# Refining a minibinder against an Actinoplanes flavin reductase

The target is a flavin reductase from Actinoplanes, or possibly one domain of it: MDGGHRPKRPEWDCAACGRDWPCDPAREELAADTGGGTTLAVLMWTYLEDFALDAGPGPFAGAFDRFIAWTRGGTRGQ

The starting binder is: SDRDDIFDIMESLMEFFFDIISDDDSSPDVIDAFKDTLDVKEAFEKALESAESPSEIIDAFRSFIRKLKSILQEFWKNADLAADL

Co-folded model of the target and the binder:
Amino acid sequence: MDGGHRPKRPEWDCAACGRDWPCDPAREELAADTGGGTTLAVLMWTYLEDFALDAGPGPFAGAFDRFIAWTRGGTRGQ
Amino acid sequence: SDRDDIFDIMESLMEFFFDIISDDDSSPDVIDAFKDTLDVKEAFEKALESAESPSEIIDAFRSFIRKLKSILQEFWKNADLAADL
């Protein structure tokens, strides 16, 4: 029913809501599934590697904030 | 600009890594992780300086990410993190 909040490659828009993946629902699910912390961060580093493969030479601006920073609570003011 | 963006991500990943391991106050494992991380950073910077094509830039960046992830995994191999990988 909800279609799942998964990355649509190679664009990395969310397949369910169309926002940049990981969208807010995806972030919540990923944190819940991993328990957060370092486990979540390493999972997201794996996704960042895949994103770098798909994005080619860019755009990489903001990729740290998009994929990594929020795993330790960097997403709050946005 | 692509190099600048990738370099900015490298700097941010280094800061993020240091924040994670700084909680463990100067243990020998932290010191070894810092040393390995600095070696990986230096190798990545040299690879970026030598890269002539978008493909070479992306390969260097992916190698950098992979090597940092390996260092973090080794650092945390006795924690729940290692069990998920």

All structures and binding outcomes here come from computation, and none has been measured.

## Binder helices 4, 3 and 1

With D80→S + L81→I in its helix 4, the binder may well bind the target just as before, by the model's estimate. Neither version settles into a reliable position on the target, so there are no contacts to compare. The starting design remains the incumbent, the best so far and the base for the next mutant.

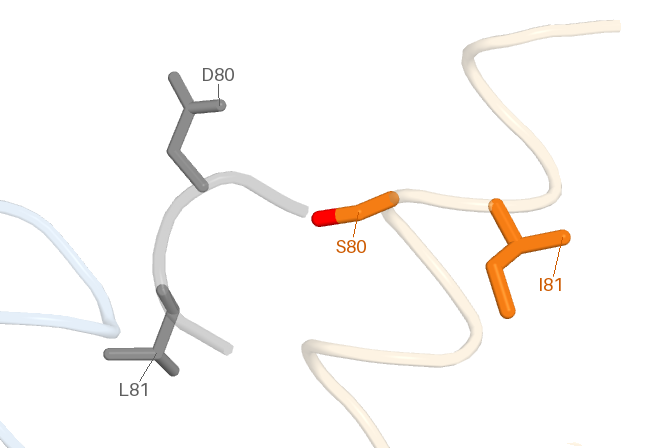
D80→S + L81→I, with the old binder overlaid on the new pose, old side chains in gray and new ones in orange; target residues, blue in these close-ups, are too distant to appear. Each close-up shows one of several predicted models, with close polar atoms joined by dashes; some don't hold up in repeat predictions, and the text doesn't count them.

Consider I57→S, which is predicted to leave binding alone. The small polar serine in helix 3 finds no lasting partner on the target, and the incumbent stays.

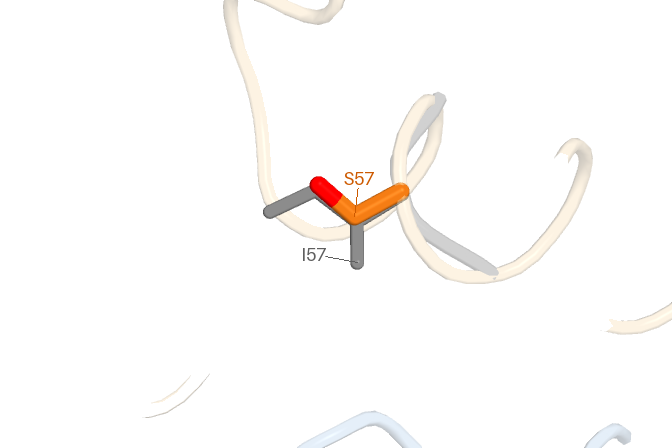
I57→S, with no target residue near enough to show.

Once D5→E + L13→K is made, the binder is expected to grip the target more loosely than the incumbent does. Both mutations lie in helix 1, where one lengthens an acid and the other puts a charge in place of a hydrophobic side chain. The placement remains uncertain, so contacts cannot explain the loss, and the pair is discarded.

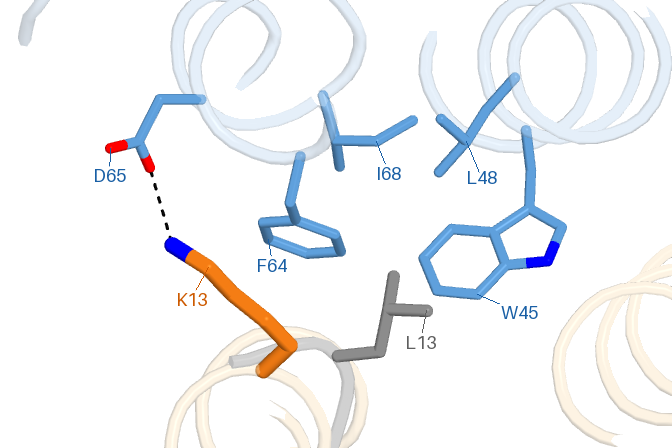
L13→K beside the target's W45, L48, F64, D65 and I68.

In terms of predicted binding, A79→V is neither a gain nor a loss. The bulkier valine in helix 4 makes no consistent contact with the target and is not kept.

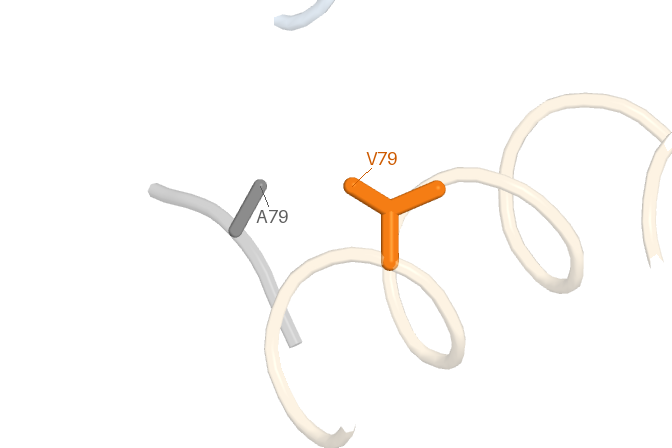
A79→V, with the old binder overlaid on the new pose and no target residue in range.

With F16→L, the modelled binder may well bind the target less avidly. Helix 1 keeps a hydrophobic side chain here but loses an aromatic ring. The docking is too uncertain to say what that ring touches, but the result is a first hint that it matters, and F16 stays.

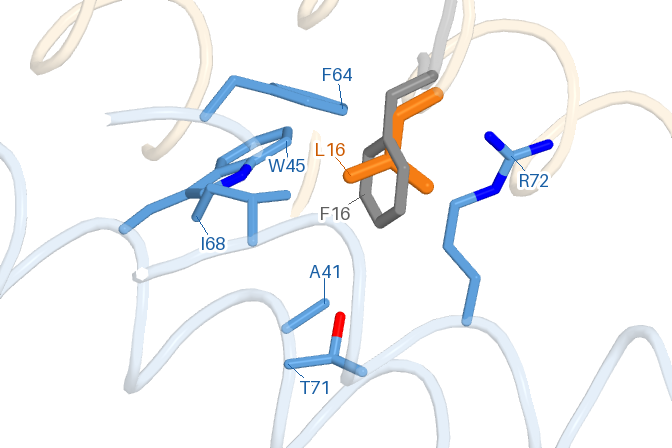
F16→L among the target's A41, W45, F64, I68, T71 and R72.

Consider D80→G + L81→Q, which tends to leave computed binding unchanged. Neither new residue in helix 4 engages the target in a lasting way, and both are dropped.

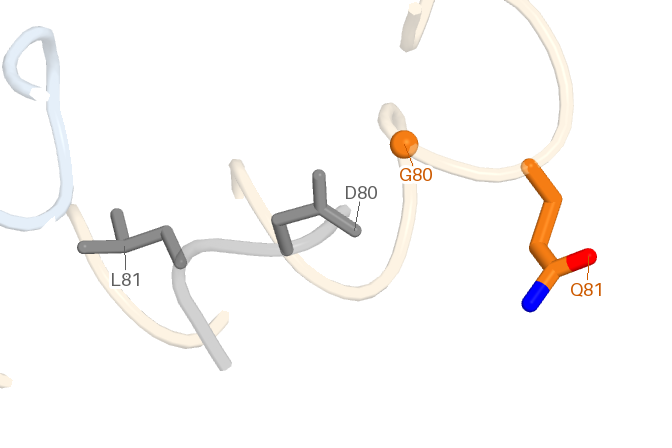
D80→G + L81→Q, with the old binder overlaid on the new pose and no target residue nearby.

Once D84→E is made, the binder is predicted to grip the target about as tightly as the incumbent does. The longer acid has no regular partner on the target and is set aside. Helix 4 seems indifferent to these substitutions, probably because it offers the target little.

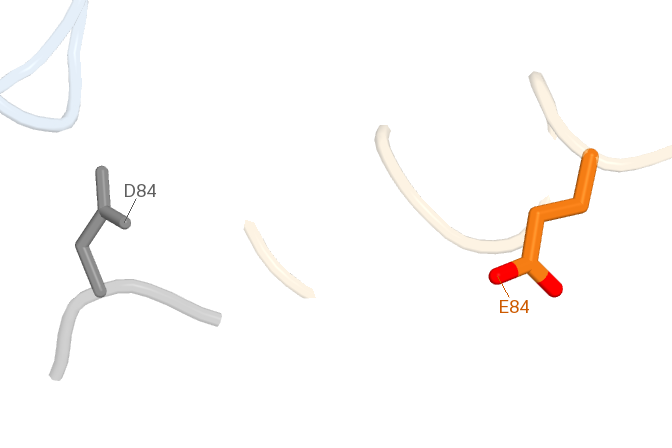
D84→E, with the old binder overlaid on the new pose and the target too far away to draw.

## The first turns of helix 1 and their neighbors

In terms of predicted binding, I6→R + F17→L is an improvement over the incumbent. Where the starting design has no dependable placement, the binder's R6 now hydrogen-bonds to the backbone of the target's G56 and G58 and lies against the target's F60. Arginine suits a glycine-rich loop, since its long side chain can donate hydrogen bonds to exposed carbonyls.

The binder's L17, farther along helix 1, has no persistent contact. That makes R6 the likelier contributor, though the pair is not separated. Both mutations are carried forward.

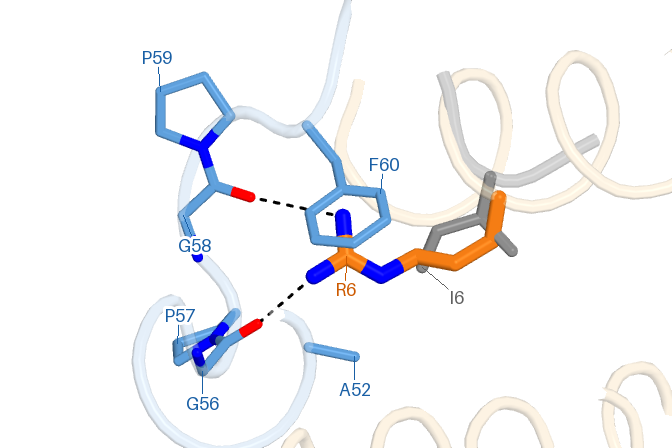
I6→R beside the target's A52, G56, P57, G58, P59 and F60.

With S12→G + I58→A, the binder may well bind more avidly, the model suggests. In helix 1, S12 rests on the target's F64, which glycine only grazes. In helix 3, I58 meets the target's L53 and G56, while alanine meets G56 and P57.

Elsewhere, the binder's I9 gains contact with the target's F64, and the backbone of the binder's I65 hydrogen-bonds to the target's W45. The binder's R62 and K69 lose their hydrogen bonds to the target's E49 backbone and T46, respectively. Smaller side chains may let the helices seat differently, but neither mutation can be credited alone. This mutant becomes the incumbent.

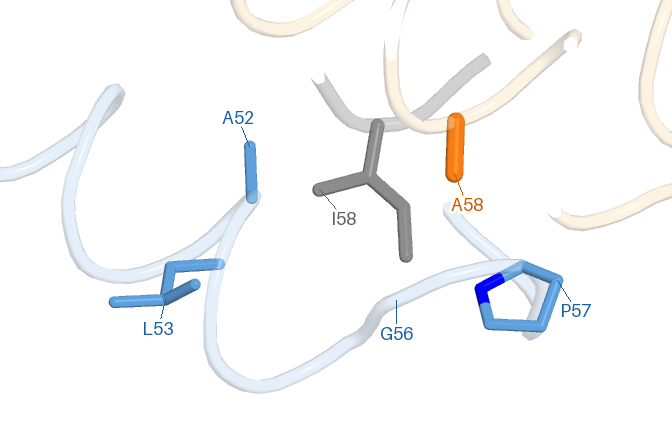
I58→A near the target's A52, L53, G56 and P57.

Consider I9→V, which is predicted to improve binding. Isoleucine at this helix 1 position touches the target's F60 and F64; valine keeps both and adds A63. The binder's D5 also gains a hydrogen bond to the backbone of the target's A61. Removing a little hydrocarbon bulk may help helix 1 settle against the loop, and V9 is adopted.

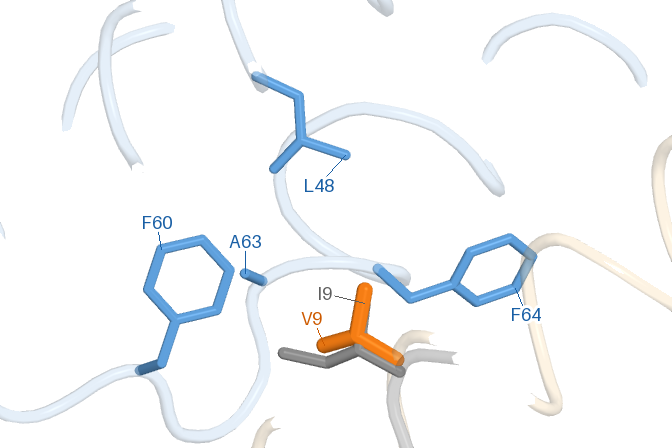
I9→V with the target's L48, F60, A63 and F64.

Once D5→V + I21→V is made in helix 1, the binder is expected to hold the target more loosely than the incumbent does. V5 still touches the target's F60 and A61, but it cannot reproduce the aspartate's hydrogen bond to the A61 backbone. The binder's V9 also loses the target's A63. Position 21 has no stable contact either way, so suspicion falls on position 5, although this pair cannot settle the matter. Neither is kept.

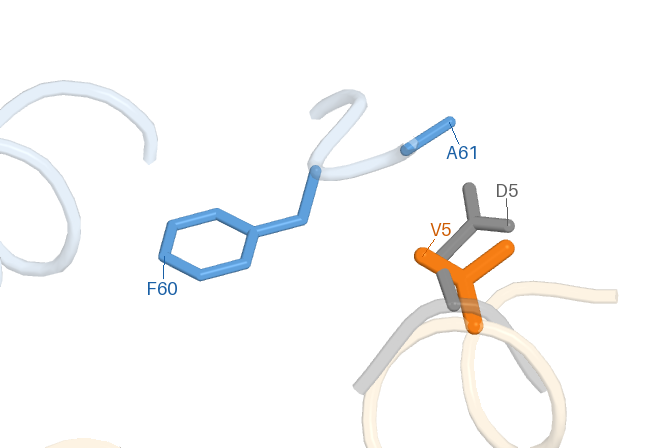
D5→V next to the target's F60 and A61.

## Around the target's W45

In terms of computed binding, F16→R + I65→M is a step backward. The binder's F16 sits in a broad patch formed by the target's A41, W45, F64, I68 and R72. Arginine retains only F64 and forms a salt bridge with the target's D65. In helix 3, methionine keeps the contacts of the binder's I65 and adds side-chain packing against the target's W45.

The whole binder shifts, and its D5 trades the target's F60 and A61 for P57. A salt bridge seems poor compensation for a well-surrounded aromatic ring, though the methionine may share the blame. The incumbent stands.

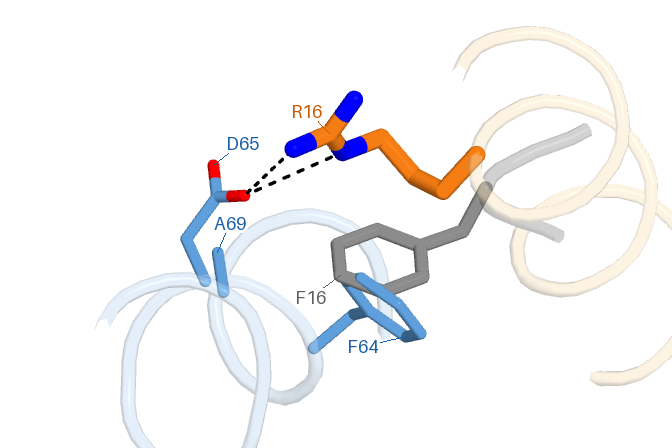
F16→R near the target's F64, D65 and A69, with the old binder overlaid on the new pose.

With R6→A + L72→M, the binder may well bind less avidly, according to the prediction. Alanine gives up the arginine's hold on the target's G56, G58 and F60, and the binder's D5 and V9 lose F60 too. In helix 3, methionine keeps the target's V42 and W45 but loses T38. New hydrogen bonds from the binder's R62 to the backbone of the target's A52 and G56 apparently do not make up the difference. Either mutation could contribute, and both are rejected.

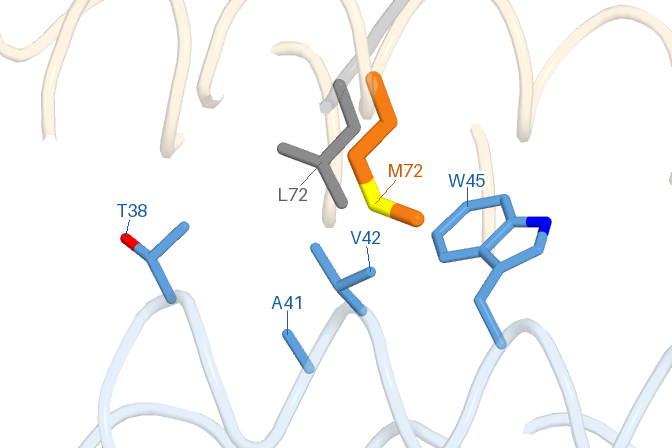
L72→M facing the target's T38, A41, V42 and W45.

Consider L68→G + W76→D, which tends to improve binding in the model. In helix 3, L68 leans on the target's W45, which glycine scarcely reaches. In the following loop, W76 touches the target's T38, whereas aspartate touches both T38 and T39 and hydrogen-bonds to T39. A small carboxylate is a natural partner for a threonine hydroxyl.

The binder's L17 now reaches the target's W45, and its L72 reaches the target's A41, perhaps using room freed by the glycine. The binder's V9 and A58 lose the target's A63 and P57, respectively, and the backbone bond from binder I65 to target W45 disappears. The gain belongs to the pair, which becomes part of the incumbent.

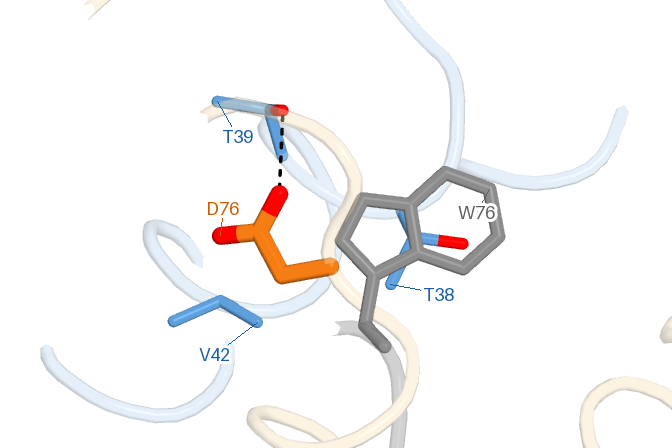
W76→D beside the target's T38, T39 and V42.

## The target's loop and flanking helices

Once D5→V is made on its own, the binder is predicted to grip more loosely than the incumbent does. Valine keeps the target's F60 and A61 and adds P57, but the hydrogen bond to the A61 backbone is again lost. The binder's R6 also moves its hydrogen bonds from the target's G56 and G58 to the backbone of A52 and A55. This isolates the mutation and suggests that the aspartate helps keep helix 1 aligned with the loop. D5 stays.

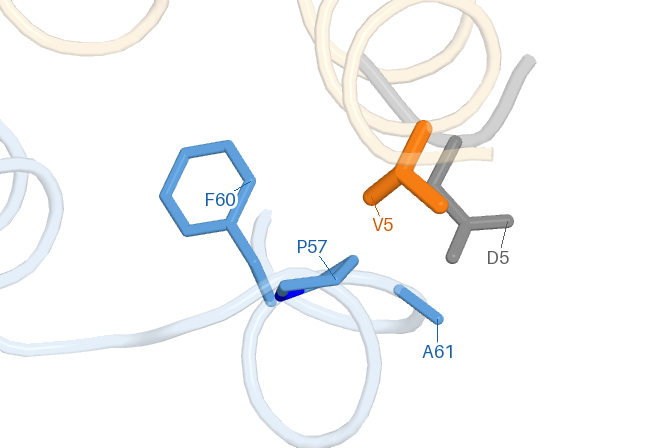
D5→V with the target's P57, F60 and A61.

In terms of predicted binding, L72→W is a step backward from the incumbent. The binder's leucine fits among the target's T38, A41, V42 and W45, while tryptophan touches only W45. The backbone bond from binder I65 to target W45 returns, but the binder's L13, F16 and A58 lose the target's L48, W45 and G56, respectively. The large ring probably fits poorly and disturbs the surrounding packing, so leucine is retained.

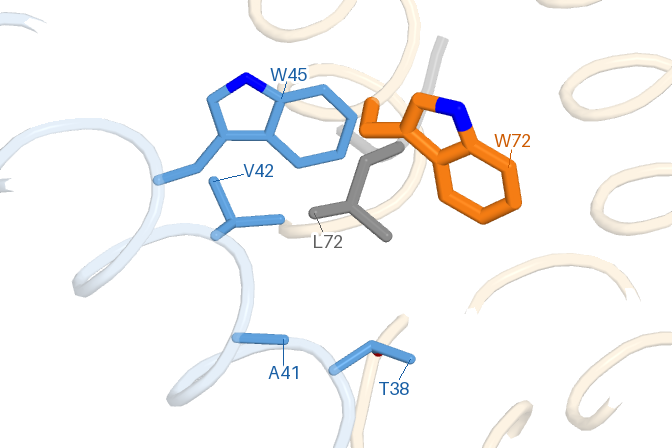
L72→W against the target's T38, A41, V42 and W45.

With F16→G, the binder may well bind far less avidly, by the model's account. Glycine holds none of the phenylalanine's contacts with the target's A41, W45, F64, I68 and R72, and the binder's R66 stops packing against the target's E49. The mutation likely leaves a cavity and may also weaken helix 1. Since leucine also fares worse here, as does the arginine-containing pair, the site appears to want a large aromatic side chain. F16 is kept.

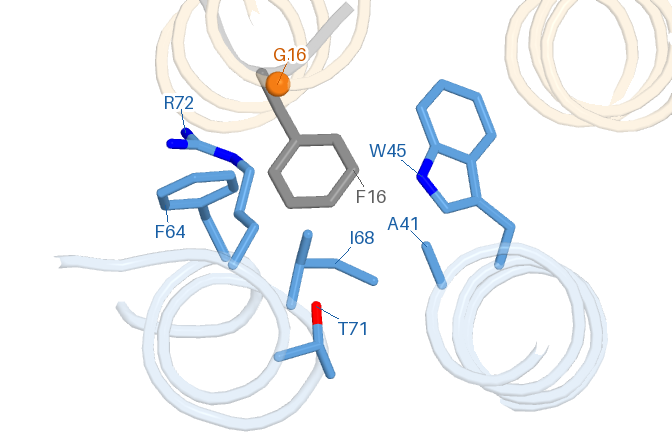
F16→G amid the target's A41, W45, F64, I68, T71 and R72.

Consider V9→E, which is expected to improve binding. Valine touches the target's F60 and F64. Glutamate runs along the target's F60, A61, G62 and A63 and hydrogen-bonds to the backbone of G62, A63 and F64. Here the target's loop turns into a helix, whose first amide groups typically lack partners, so the carboxylate plausibly caps them. Neither isoleucine nor valine can do that.

The binder's D5 leaves the target's A61 and bonds to the F60 backbone instead, while the binder's A58 loses the target's G56. The E9 mutant is the new incumbent.

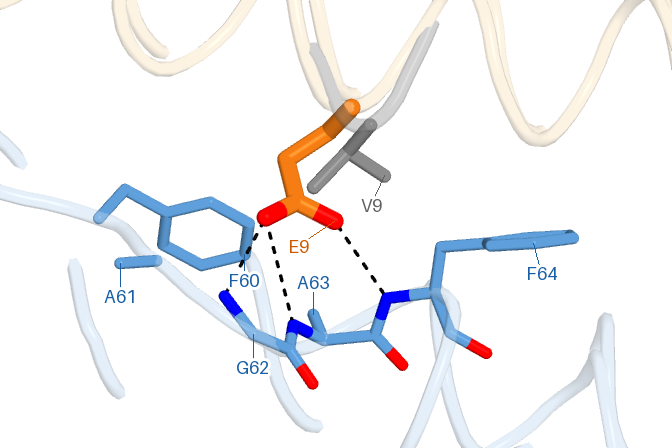
V9→E alongside the target's F60, A61, G62, A63 and F64.

Once P54→T + I65→Y is made in helix 3, the binder is predicted to grip far more loosely than the incumbent does. Position 54 only brushes the target's P57 with either residue. The binder's I65 lies against the target's L48 and E49; tyrosine keeps L48, exchanges E49 for A52 and makes a backbone hydrogen bond to the target's W45.

The binder's E9 and A58 pick up some packing, but its D5 loses the target's F60 altogether and its R6 loses the bond to the target's G56. The bulky tyrosine may push helix 1 off its loop contacts, although an effect of replacing the proline cannot be excluded. Both mutations are discarded.

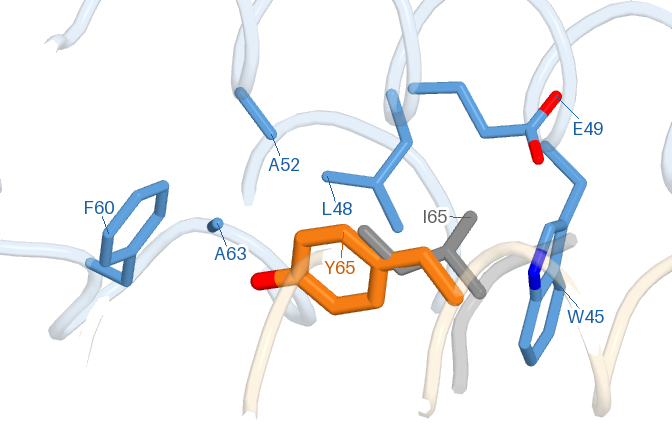
I65→Y among the target's W45, L48, E49, A52, F60 and A63.

## What this target wants from a binder

The best design carries I6→R + I9→E + S12→G + F17→L + I58→A + L68→G + W76→D. It is predicted to bind far better than the starting design, through a well-defined interface.

Its sequence is: SDRDDRFDEMEGLMEFLFDIISDDDSSPDVIDAFKDTLDVKEAFEKALESAESPSEIADAFRSFIRKGKSILQEFDKNADLAADL

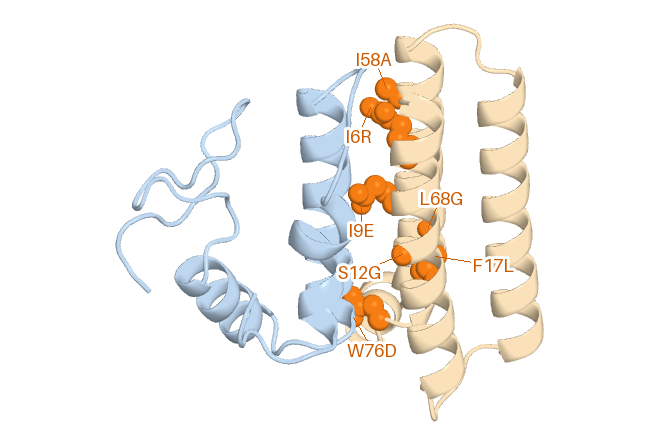
The final complex, with the target in pale blue, the binder in pale orange and side chains that differ from the start as orange spheres.

The predictions favor polar side chains that bond to the target's backbone from G56 to F64. The binder's D2, D5 and R6 engage the loop, and its E9 reaches the start of the next helix. Hydrophobic residues fare less well at positions 5 and 9.

Around the target's W45, the predictions favor fitted hydrophobic packing, with aromatic F16 at the center and aliphatic L13, L17, I65 and L72 of the binder around it. Small residues at binder positions 12, 58 and 68 accompany predicted gains, though only in paired mutations.

Polar contacts line the edges. The binder's D76 hydrogen-bonds to the target's T39, its D23 pairs with the target's R72, and its R66 and K69 pair with the target's E49. Of these, only position 76 is varied, and never alone.

The predictions argue against shrinking F16, putting valine at position 5 or forcing tryptophan into position 72. On the weaker evidence of paired mutants, they also discourage removing R6, placing a charge at position 13 or 16, and enlarging position 65. The substitutions tried in helix 4 offer no predicted benefit.